# Editing a minibinder against a CerR family C-terminal domain

The target is the CerR family C-terminal domain-containing protein from Paracoccus.

Target sequence: MSDSTSSTGPQTVPSDAPTGTRADLIAAGLALFGRDGFAGTSTRALAAMAKTNIASISYHFGGKDGLRLACGAEVLRRMTSVAGTPGPVPAMPPDRAAKMLEAMLRAIVGFLALDPGARQMLGFVMRELAEDGPALDLFFTDFISPKHRQLCALVGMASGRDPASEDTKLLVFSMIGQVLYFRIGQPIVCRQLEWQDYGPAEARAIADRLVANMHAMLKVP

Starting minibinder, 87 residues: MEDERYRELREYLIPLLDEFEEEILEALEEMDSGTPEAKEFLKEVREKIREVKENSDDDPDSIYDLFSFLFDLFELYAFLMYIEEEQ

A model of the two together, with the target as the first chain:
């Protein structure tokens, strides 16, 4: 019953975020699968972190494999919520496309630098990459591929590049890589720059740097 | 604490919402200065942005709603640029 999973939030879009024991187990999975890998995570450790019994994993998810997929679905939900549902981009002038790319970049940097859950989410994704895990197909099909295509279209409009060319596709991946590094490399960045952590000022500094890089990259033939 | 991190993220996002409000205003002014329909639409956009900011809080659900709304504004901006380009 879809309405039973809704929150008391706005009427326009019901929340389908998990609640209760399911939410606790998914949070444990994101933490432990990301930290220890799938094979390295026991159902006992998951149940302990979620403060529930082992039977709950079987009941709610059909076992550890089902929990892994539910974690993937939750990551997909979060990616869609914080980066927008991918879709076609209408034509626009180059300077407006560049402004839109800049604003999108600043938003994503804010999420990755400041959101308390971003580290665990990315850790889970990195483990799925390393393990060739089943959530990768979900991430690719439902988010990564269509979002990358959308960003290529915007880059094409902003720079005059062919959005379907291999070079444009690589340029967009390089921009994504720069953003992701600041989450992955936070201990190195903070140590080298003598930052205690990423706060709003540090997130703005990172975003400013990456926006400047984006504009420079858009001008390279 | 997590609550402080969500507060920091909201404080980071609010200026982005403000910036896009100004971009949307600028686009509407370039397309159709002064008609009652354009003025009413701009008023509705401003009121919705105010409502979203006032109803936001320092919890995960509110923050994800802010992101969702910000990307809704990106889509509106793209639509306005499309209409402007077609003129």
């Amino acid at each position: 019953m879809s309405d039973s999973t809704s929150s008391t939030g706005p009427q326009t879009v019901p929340s389908d975020a998990p609640t209760g024991t399911r939410a606790d187990l998914i949070a444990a999975g994101l933490a432990l699968f990301g930290r220890d890998g799938f094979a390295g995570t026991s159902t006992r450790a998951l149940a302990a972190m979620a403060k529930t019994n082992i039977a709950s994993i079987s009941y709610h998810f059909g076992g550890k494999d089902g929990l892994r997929l539910a974690c993937g679905a939750e990551v997909l939900r979060r990616m869609t919520s914080v980066a927008g549902t991918p879709g076609p981009v209408p034509a626009m002038p180059p300077d407006r496309a560049a402004k839109m790319l800049e604003a999108m970049l600043r938003a994503i940097v804010g999420f990755l630098a400041l959101d308390p859950g971003a580290r665990q989410m990315l850790g889970f994704v990195m483990r799925e990459l390393a393990e060739d895990g089943p959530a990768l197909d979900l991430f690719f099909t439902d988010f990564i591929s269509p979002k990358h295509r959308q960003l290529c279209a915007l880059v094409g409009m902003a720079s005059g590049r062919d959005p379907a060319s291999e070079d444009t596709k690589l340029l967009v991946f390089s921009m994504i890589g720069q953003v992701l590094y600041f989450r992955i490399g936070q201990p190195i960045v903070c140590r080298q720059l003598e930052w205690q952590d990423y706060g709003p000022a540090e997130a703005r500094a990172i975003a400013d740097r990456l926006v400047a890089n984006m504009h420079a990259m858009l001008k390279v033939p | 604490m997590e609550d402080e991190r969500y507060r920091e993220l909201r404080e980071y996002l609010i200026p982005l919402l403000d910036e896009f409000e100004e971009e949307i205003l600028e686009a509407l002014e370039e397309m159709d200065s002064g008609t009652p329909e354009a003025k009413e639409f701009l008023k509705e956009v401003r009121e919705k942005i105010r409502e979203v900011k006032e109803n936001s809080d320092d919890d995960p659900d509110s923050i994800y709603d802010l992101f969702s709304f910000l990307f809704d504004l990106f889509e509106l901006y793209a639509f306005l640029m499309y209409i402007e380009e077609e003129q």

Every structure here is computed, and every statement about binding comes from a prediction rather than a measurement.

## Y6→R + F74→D

The binder's Y6, in helix 1, rests against target P116, while F74 in helix 3 covers target A103 and M104. Compared with the parent sequence (the best design so far, here the starting one), the variant is a predicted loss. It has no dependable placement on the target. Both edits put a charge where an aromatic ring meets nonpolar surface, so either could be responsible, and neither is kept.

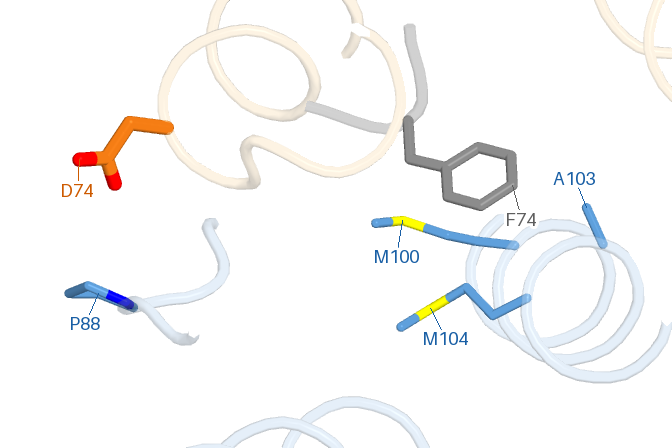
F74→D laid onto the parent's pose near target M100, A103 and M104, with the old side chain gray, the new one orange and target residues blue. Throughout, dashed lines are the polar contacts of just the one model drawn; only those that persist from model to model count as bonds in the text.

## E2→D + E8→R

E2, in the binder's N-terminal loop, touches target P116, and E8 in helix 1 lies against target P200. The modelled interface deteriorates, and the binder's position becomes uncertain. Reversing the charge at position 8 is chemically more drastic than shortening the acid at position 2, but the pair cannot be separated here. The parent sequence stands.

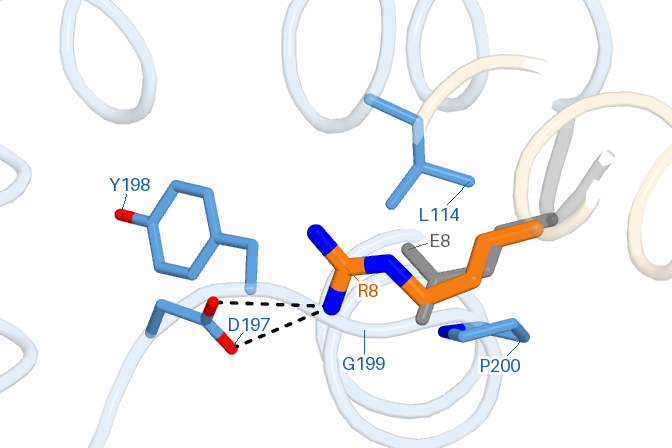
E8→R beside target D197, Y198, G199 and P200.

## E8→D

This edit shortens the binder's E8, the neighbor of target P200, and keeps its charge. Predicted binding is essentially unchanged. D8 still reaches P200. Elsewhere, binder E19 is no longer close to the like-charged target E102, and binder Y64 loses touch with target S81. Either acid seems to serve at position 8, and E8 stays.

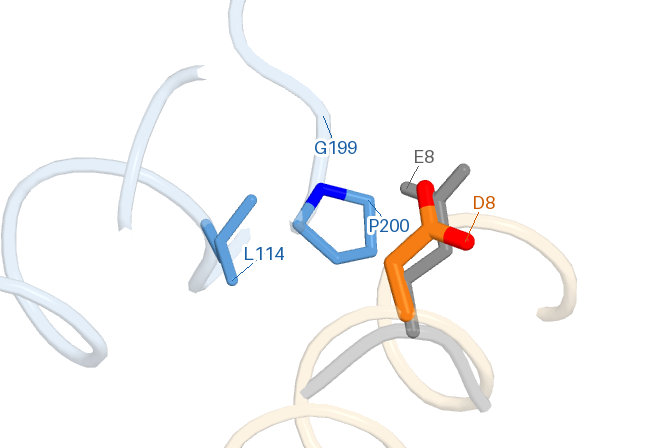
E8→D with target L114, G199 and P200.

## R5→L + D65→M

The binder's R5, in helix 1, leans on target P116, forms a salt bridge with D197 and hydrogen-bonds to the backbone of Y198. D65, in helix 3, has no consistent partner on the target. The result is a large predicted loss, with no reliable binding mode. Leucine can make neither of the arginine's polar interactions, so R5→L is the likelier cause, although it is not tested alone. Both edits are dropped.

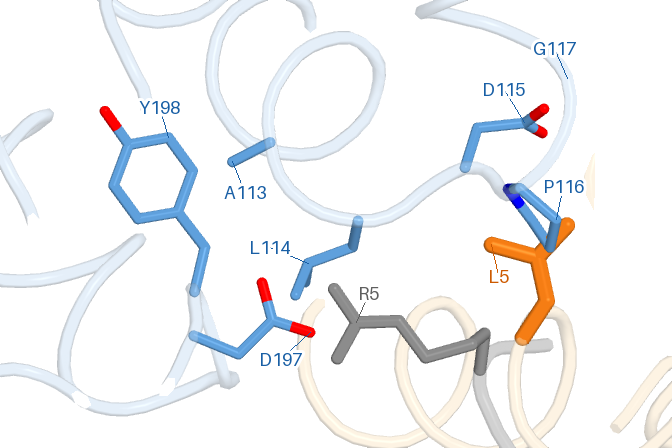
R5→L laid onto the parent's pose near target P116, D197 and Y198.

## F20→Y + F67→E

F20 in the binder's helix 1 touches target A103, and F67 in helix 3 sits among target V82, A107 and F111. Here the modelled interface deteriorates sharply, leaving no trustworthy complex to inspect. A carboxylate in that hydrophobic patch would probably shed water with nothing to repay the cost, though the added hydroxyl at position 20 may also contribute. The parent sequence is retained.

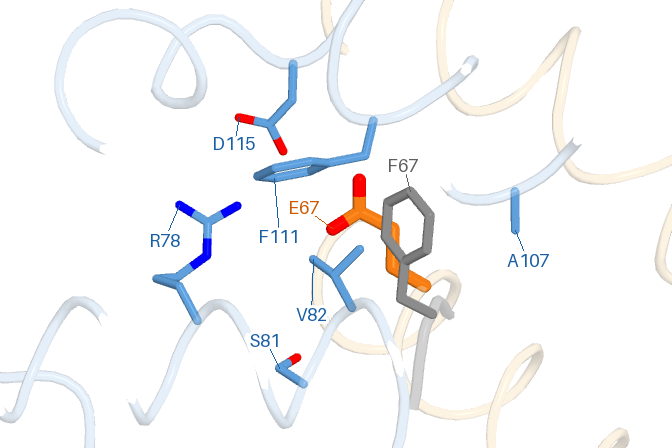
F67→E among target V82, A107 and F111.

## F67→H + F71→Y

Two rings in the binder's helix 3 change: F67, which contacts target V82, A107 and F111, and F71, which lies across V82, A83, G84 and M104. The prediction comes out about level with the parent sequence. Y71 keeps the phenylalanine's partners, whereas H67 holds only V82, and binder E19 is again no longer near target E102. A smaller, more polar ring appears tolerable at position 67 in this pairing, despite its shorter reach. The variant is not adopted.

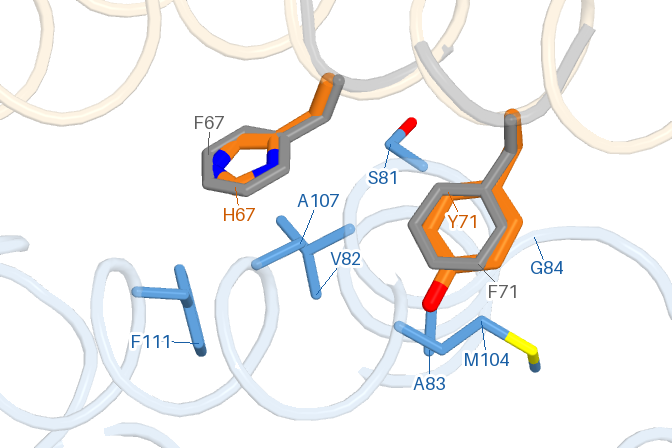
F67→H + F71→Y against target V82, A83, G84, M104, A107 and F111.

## E23→Q + F71→S

The binder's E23, in helix 1, forms salt bridges with target R96 and K99, while F71 covers target V82 through G84 and M104. A predicted loss follows, and the model cannot place the binder with assurance. Glutamine gives up the charge pairing, and serine may be too short to replace the ring's contacts with useful ones of its own. Either could explain the result, and both are discarded.

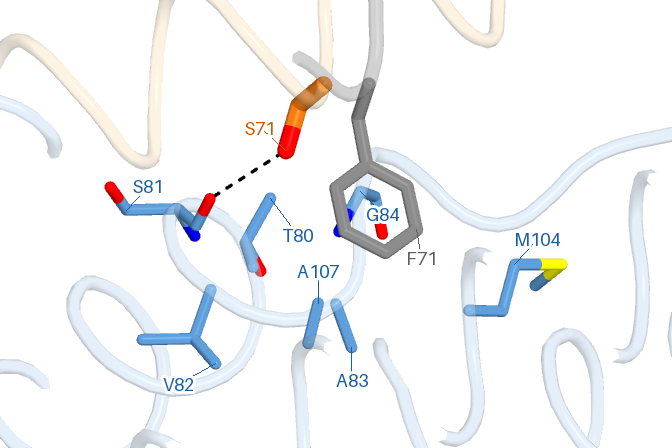
F71→S near target S81, V82, A83, G84 and M104.

## F67→E + E75→R

The binder's F67, with its hydrophobic contacts to target V82, A107 and F111, is edited alongside E75, a helix 3 residue that only grazes target T85. The predicted loss is large, and no clear docking arrangement emerges. F67→E has now given this result with two different companion edits, which points to the buried acid without strictly isolating it. The parent sequence is unchanged.

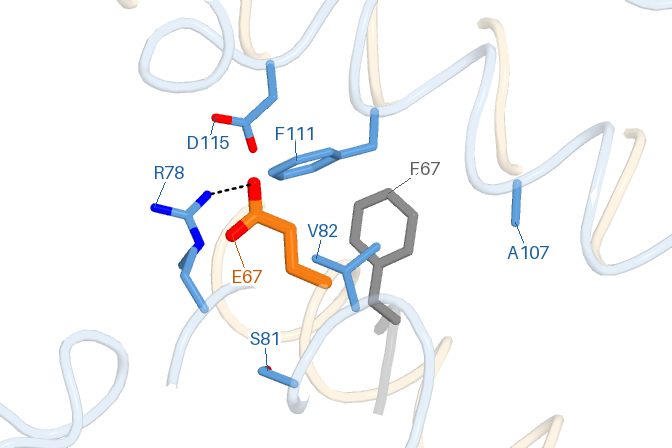
F67→E with target R78, V82, A107 and F111.

## L9→R

L9, in the binder's helix 1, nestles against target G110, L114 and D115. With this edit alone, the modelled interface deteriorates badly. The binder has no settled position, even though D115 might have offered arginine a salt bridge. The site probably needs a compact nonpolar side chain to fit against G110 and L114, so leucine stays.

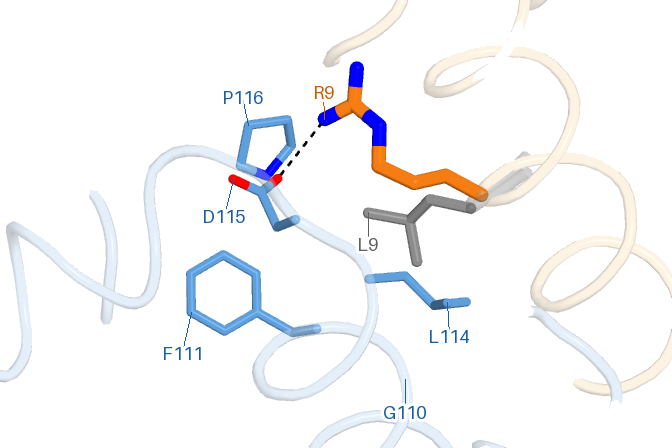
L9→R beside target G110, F111, L114 and D115.

## F71→Y

The binder's F71, lying over target V82, A83, G84 and M104, receives a hydroxyl with no accompanying edit. This is a predicted gain, and the variant becomes the parent sequence. Y71 touches the same residues, so the contacts do not explain the improvement. In hindsight, F67→H probably carried a cost that offset this benefit when the two were combined.

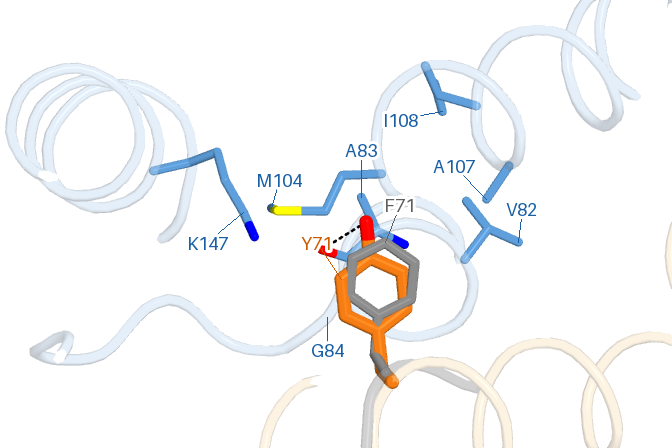
F71→Y over target V82, A83, G84 and M104.

## F74→V + E84→K

In the binder's helix 3, F74 covers target A103 and M104, and E84 just brushes target R96. The variant suffers a large predicted loss and cannot be docked convincingly. Valine is hydrophobic but may be too small to replace the ring, while lysine brings a positive charge near R96. Their shares of the damage are unknown, and neither is carried forward.

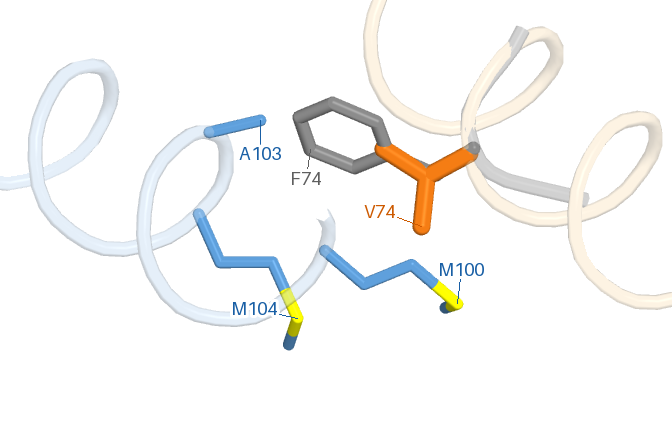
F74→V next to target M100, A103 and M104.

## A27→P + E85→A

Both binder residues are peripheral: A27 in helix 1 lightly touches target R96, and E85 in helix 3 skims target A91 and P93. The modelled interface deteriorates. Neither new residue makes a lasting contact, and the binder also loses F20's contact with target A103, E23's packing against K99 and E30's salt bridge with R96. Those losses all fall along helix 1, suggesting that proline distorts it. The parent sequence is kept.

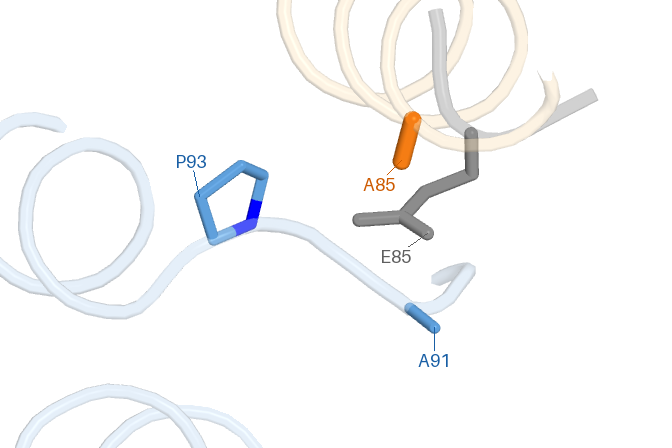
E85→A near target A91 and P93.

## Y6→F + M81→S

The binder's Y6 rests on target P116, and M81, late in helix 3, lies against target M92 and R96. Together the edits give a predicted gain, and both enter the parent sequence. F6 still meets P116, while binder S81 keeps the methionine's partners and adds a hydrogen bond to R96. New contacts also join binder L16 to target A103, binder A78 to M92 and binder Y82 to A91. The smaller serine may let the helix settle closer, though the credit cannot be divided between the edits.

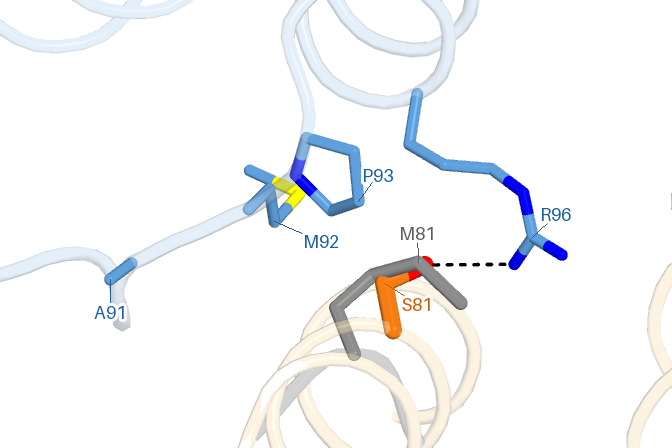
M81→S with target A91, M92, P93 and R96.

## A78→I

A78, in the binder's helix 3, faces target P90, M92 and M100. Enlarging it produces a predicted loss. I78 has the same partners, and some contacts are even added: binder Y71 hydrogen-bonds to the target's A83 backbone, Y77 hydrogen-bonds to R96, and F74 reaches M100. However, binder S81 loses target M92 and binder Y82 loses A91. The branched side chain probably props the helix end away from this target loop, so alanine remains.

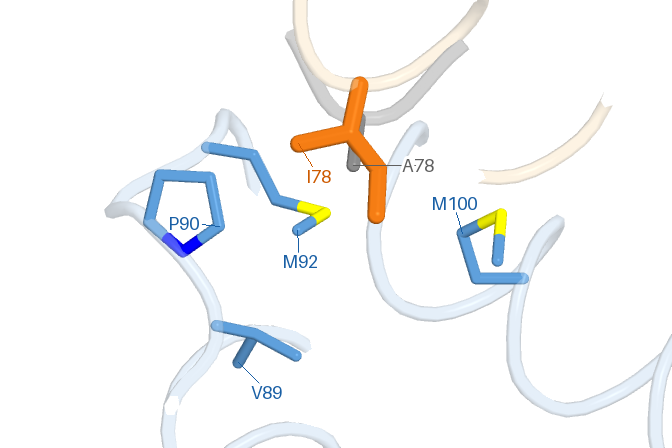
A78→I facing target V89, P90, M92 and M100.

## E2→D + Y71→N

The binder's E2 touches target P116, and Y71 now lies against target A83, G84 and M104. The modelled interface improves, and this pair is carried into the parent sequence. D2 keeps the P116 contact. N71 gives up A83 and M104 but stays against G84 and hydrogen-bonds to the backbone of target S81 and V82. An amide that can reach the main chain plausibly makes up for the lost ring, although E2→D may share the credit.

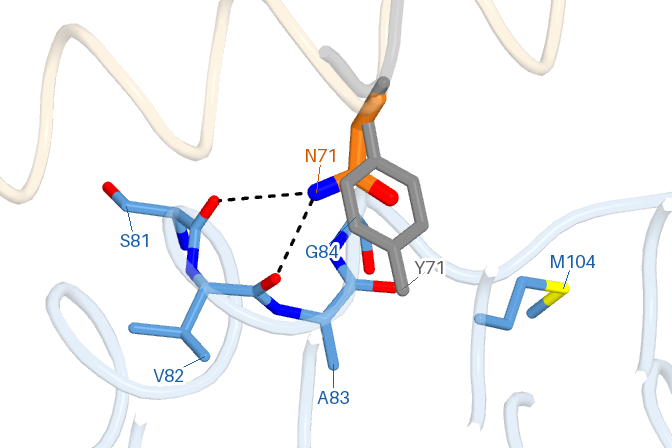
Y71→N beside target S81, V82, A83, G84 and M104.

## L9→Q + N71→Y

At this point the binder's L9 contacts target G110, F111, L114 and D115, and N71 is hydrogen-bonded to the backbone of target S81 and V82. The outcome is a predicted loss. Q9 gains a hydrogen bond to D115 but loses G110 and F111. Y71 recovers A83 and M104, trading the asparagine's hydrogen bonds for one to the A83 backbone. Binder E11 picks up target P200, while binder L13 loses A107. Poorer nonpolar packing at position 9 would agree with the L9→R result, but reverting position 71 may cost something too. Neither edit is kept.

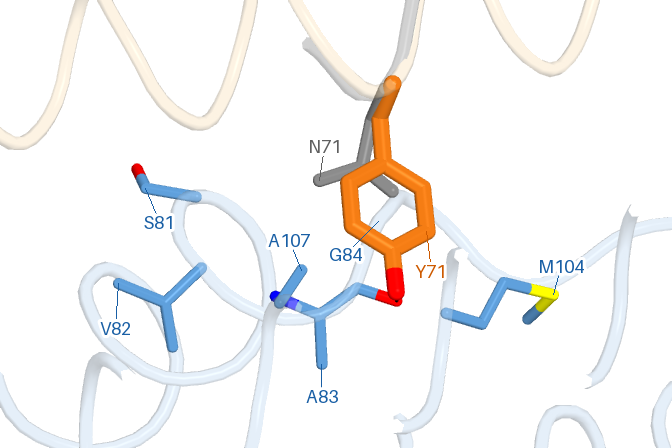
N71→Y near target S81, V82, A83, G84 and M104.

## The final design

The best design differs from the start by E2→D + Y6→F + F71→N + M81→S, with position 71 having passed through tyrosine. It represents a large predicted gain, and its interface is modelled with confidence.

Final sequence: MDDERFRELREYLIPLLDEFEEEILEALEEMDSGTPEAKEFLKEVREKIREVKENSDDDPDSIYDLFSFLNDLFELYAFLSYIEEEQ

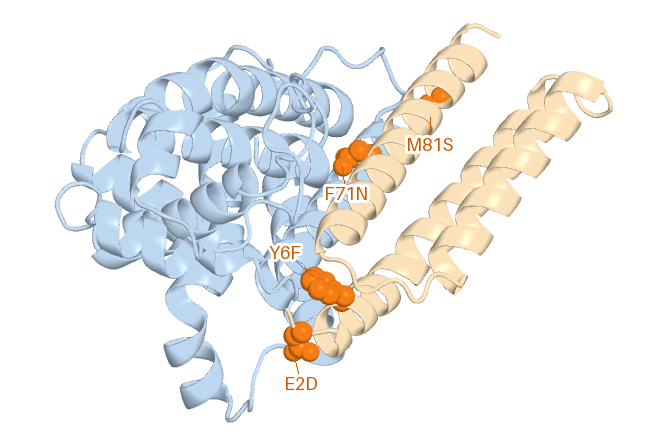
The final complex, with the target pale blue, the binder pale orange and side chains that differ from the start as orange spheres.

## What this target wants from a binder

The predictions favor two helices that present nonpolar side chains to the target surface formed by V82, A103, M104, A107, G110, F111 and L114. Binder L9 has the most direct support, with F67 and F74 implicated by paired edits. Y12, L16 and Y64 extend this packing in the model but are untested.

Around that core, the favored design keeps an aromatic ring at binder position 6 against target P116, R5 paired with target D197, and an acid at position 8. Acidic binder residues E19, E23 and E84 meet the target's K99 and R96. At binder position 71, tyrosine is predicted to beat phenylalanine, and the best design uses asparagine to bond with the backbone of target S81 and V82. Near the target's P90 to R96 stretch, the predictions favor small binder residues: alanine at 78 and, on paired evidence, a hydrogen-bonding serine at 81.

They disfavor charged or polar replacements for L9 and bulk at position 78. Less directly, they argue against acids at 67 or 74, shrinking F74, removing R5 and placing proline within helix 1. An extra hydrogen bond does not ensure a predicted gain when it comes with the loss of close packing.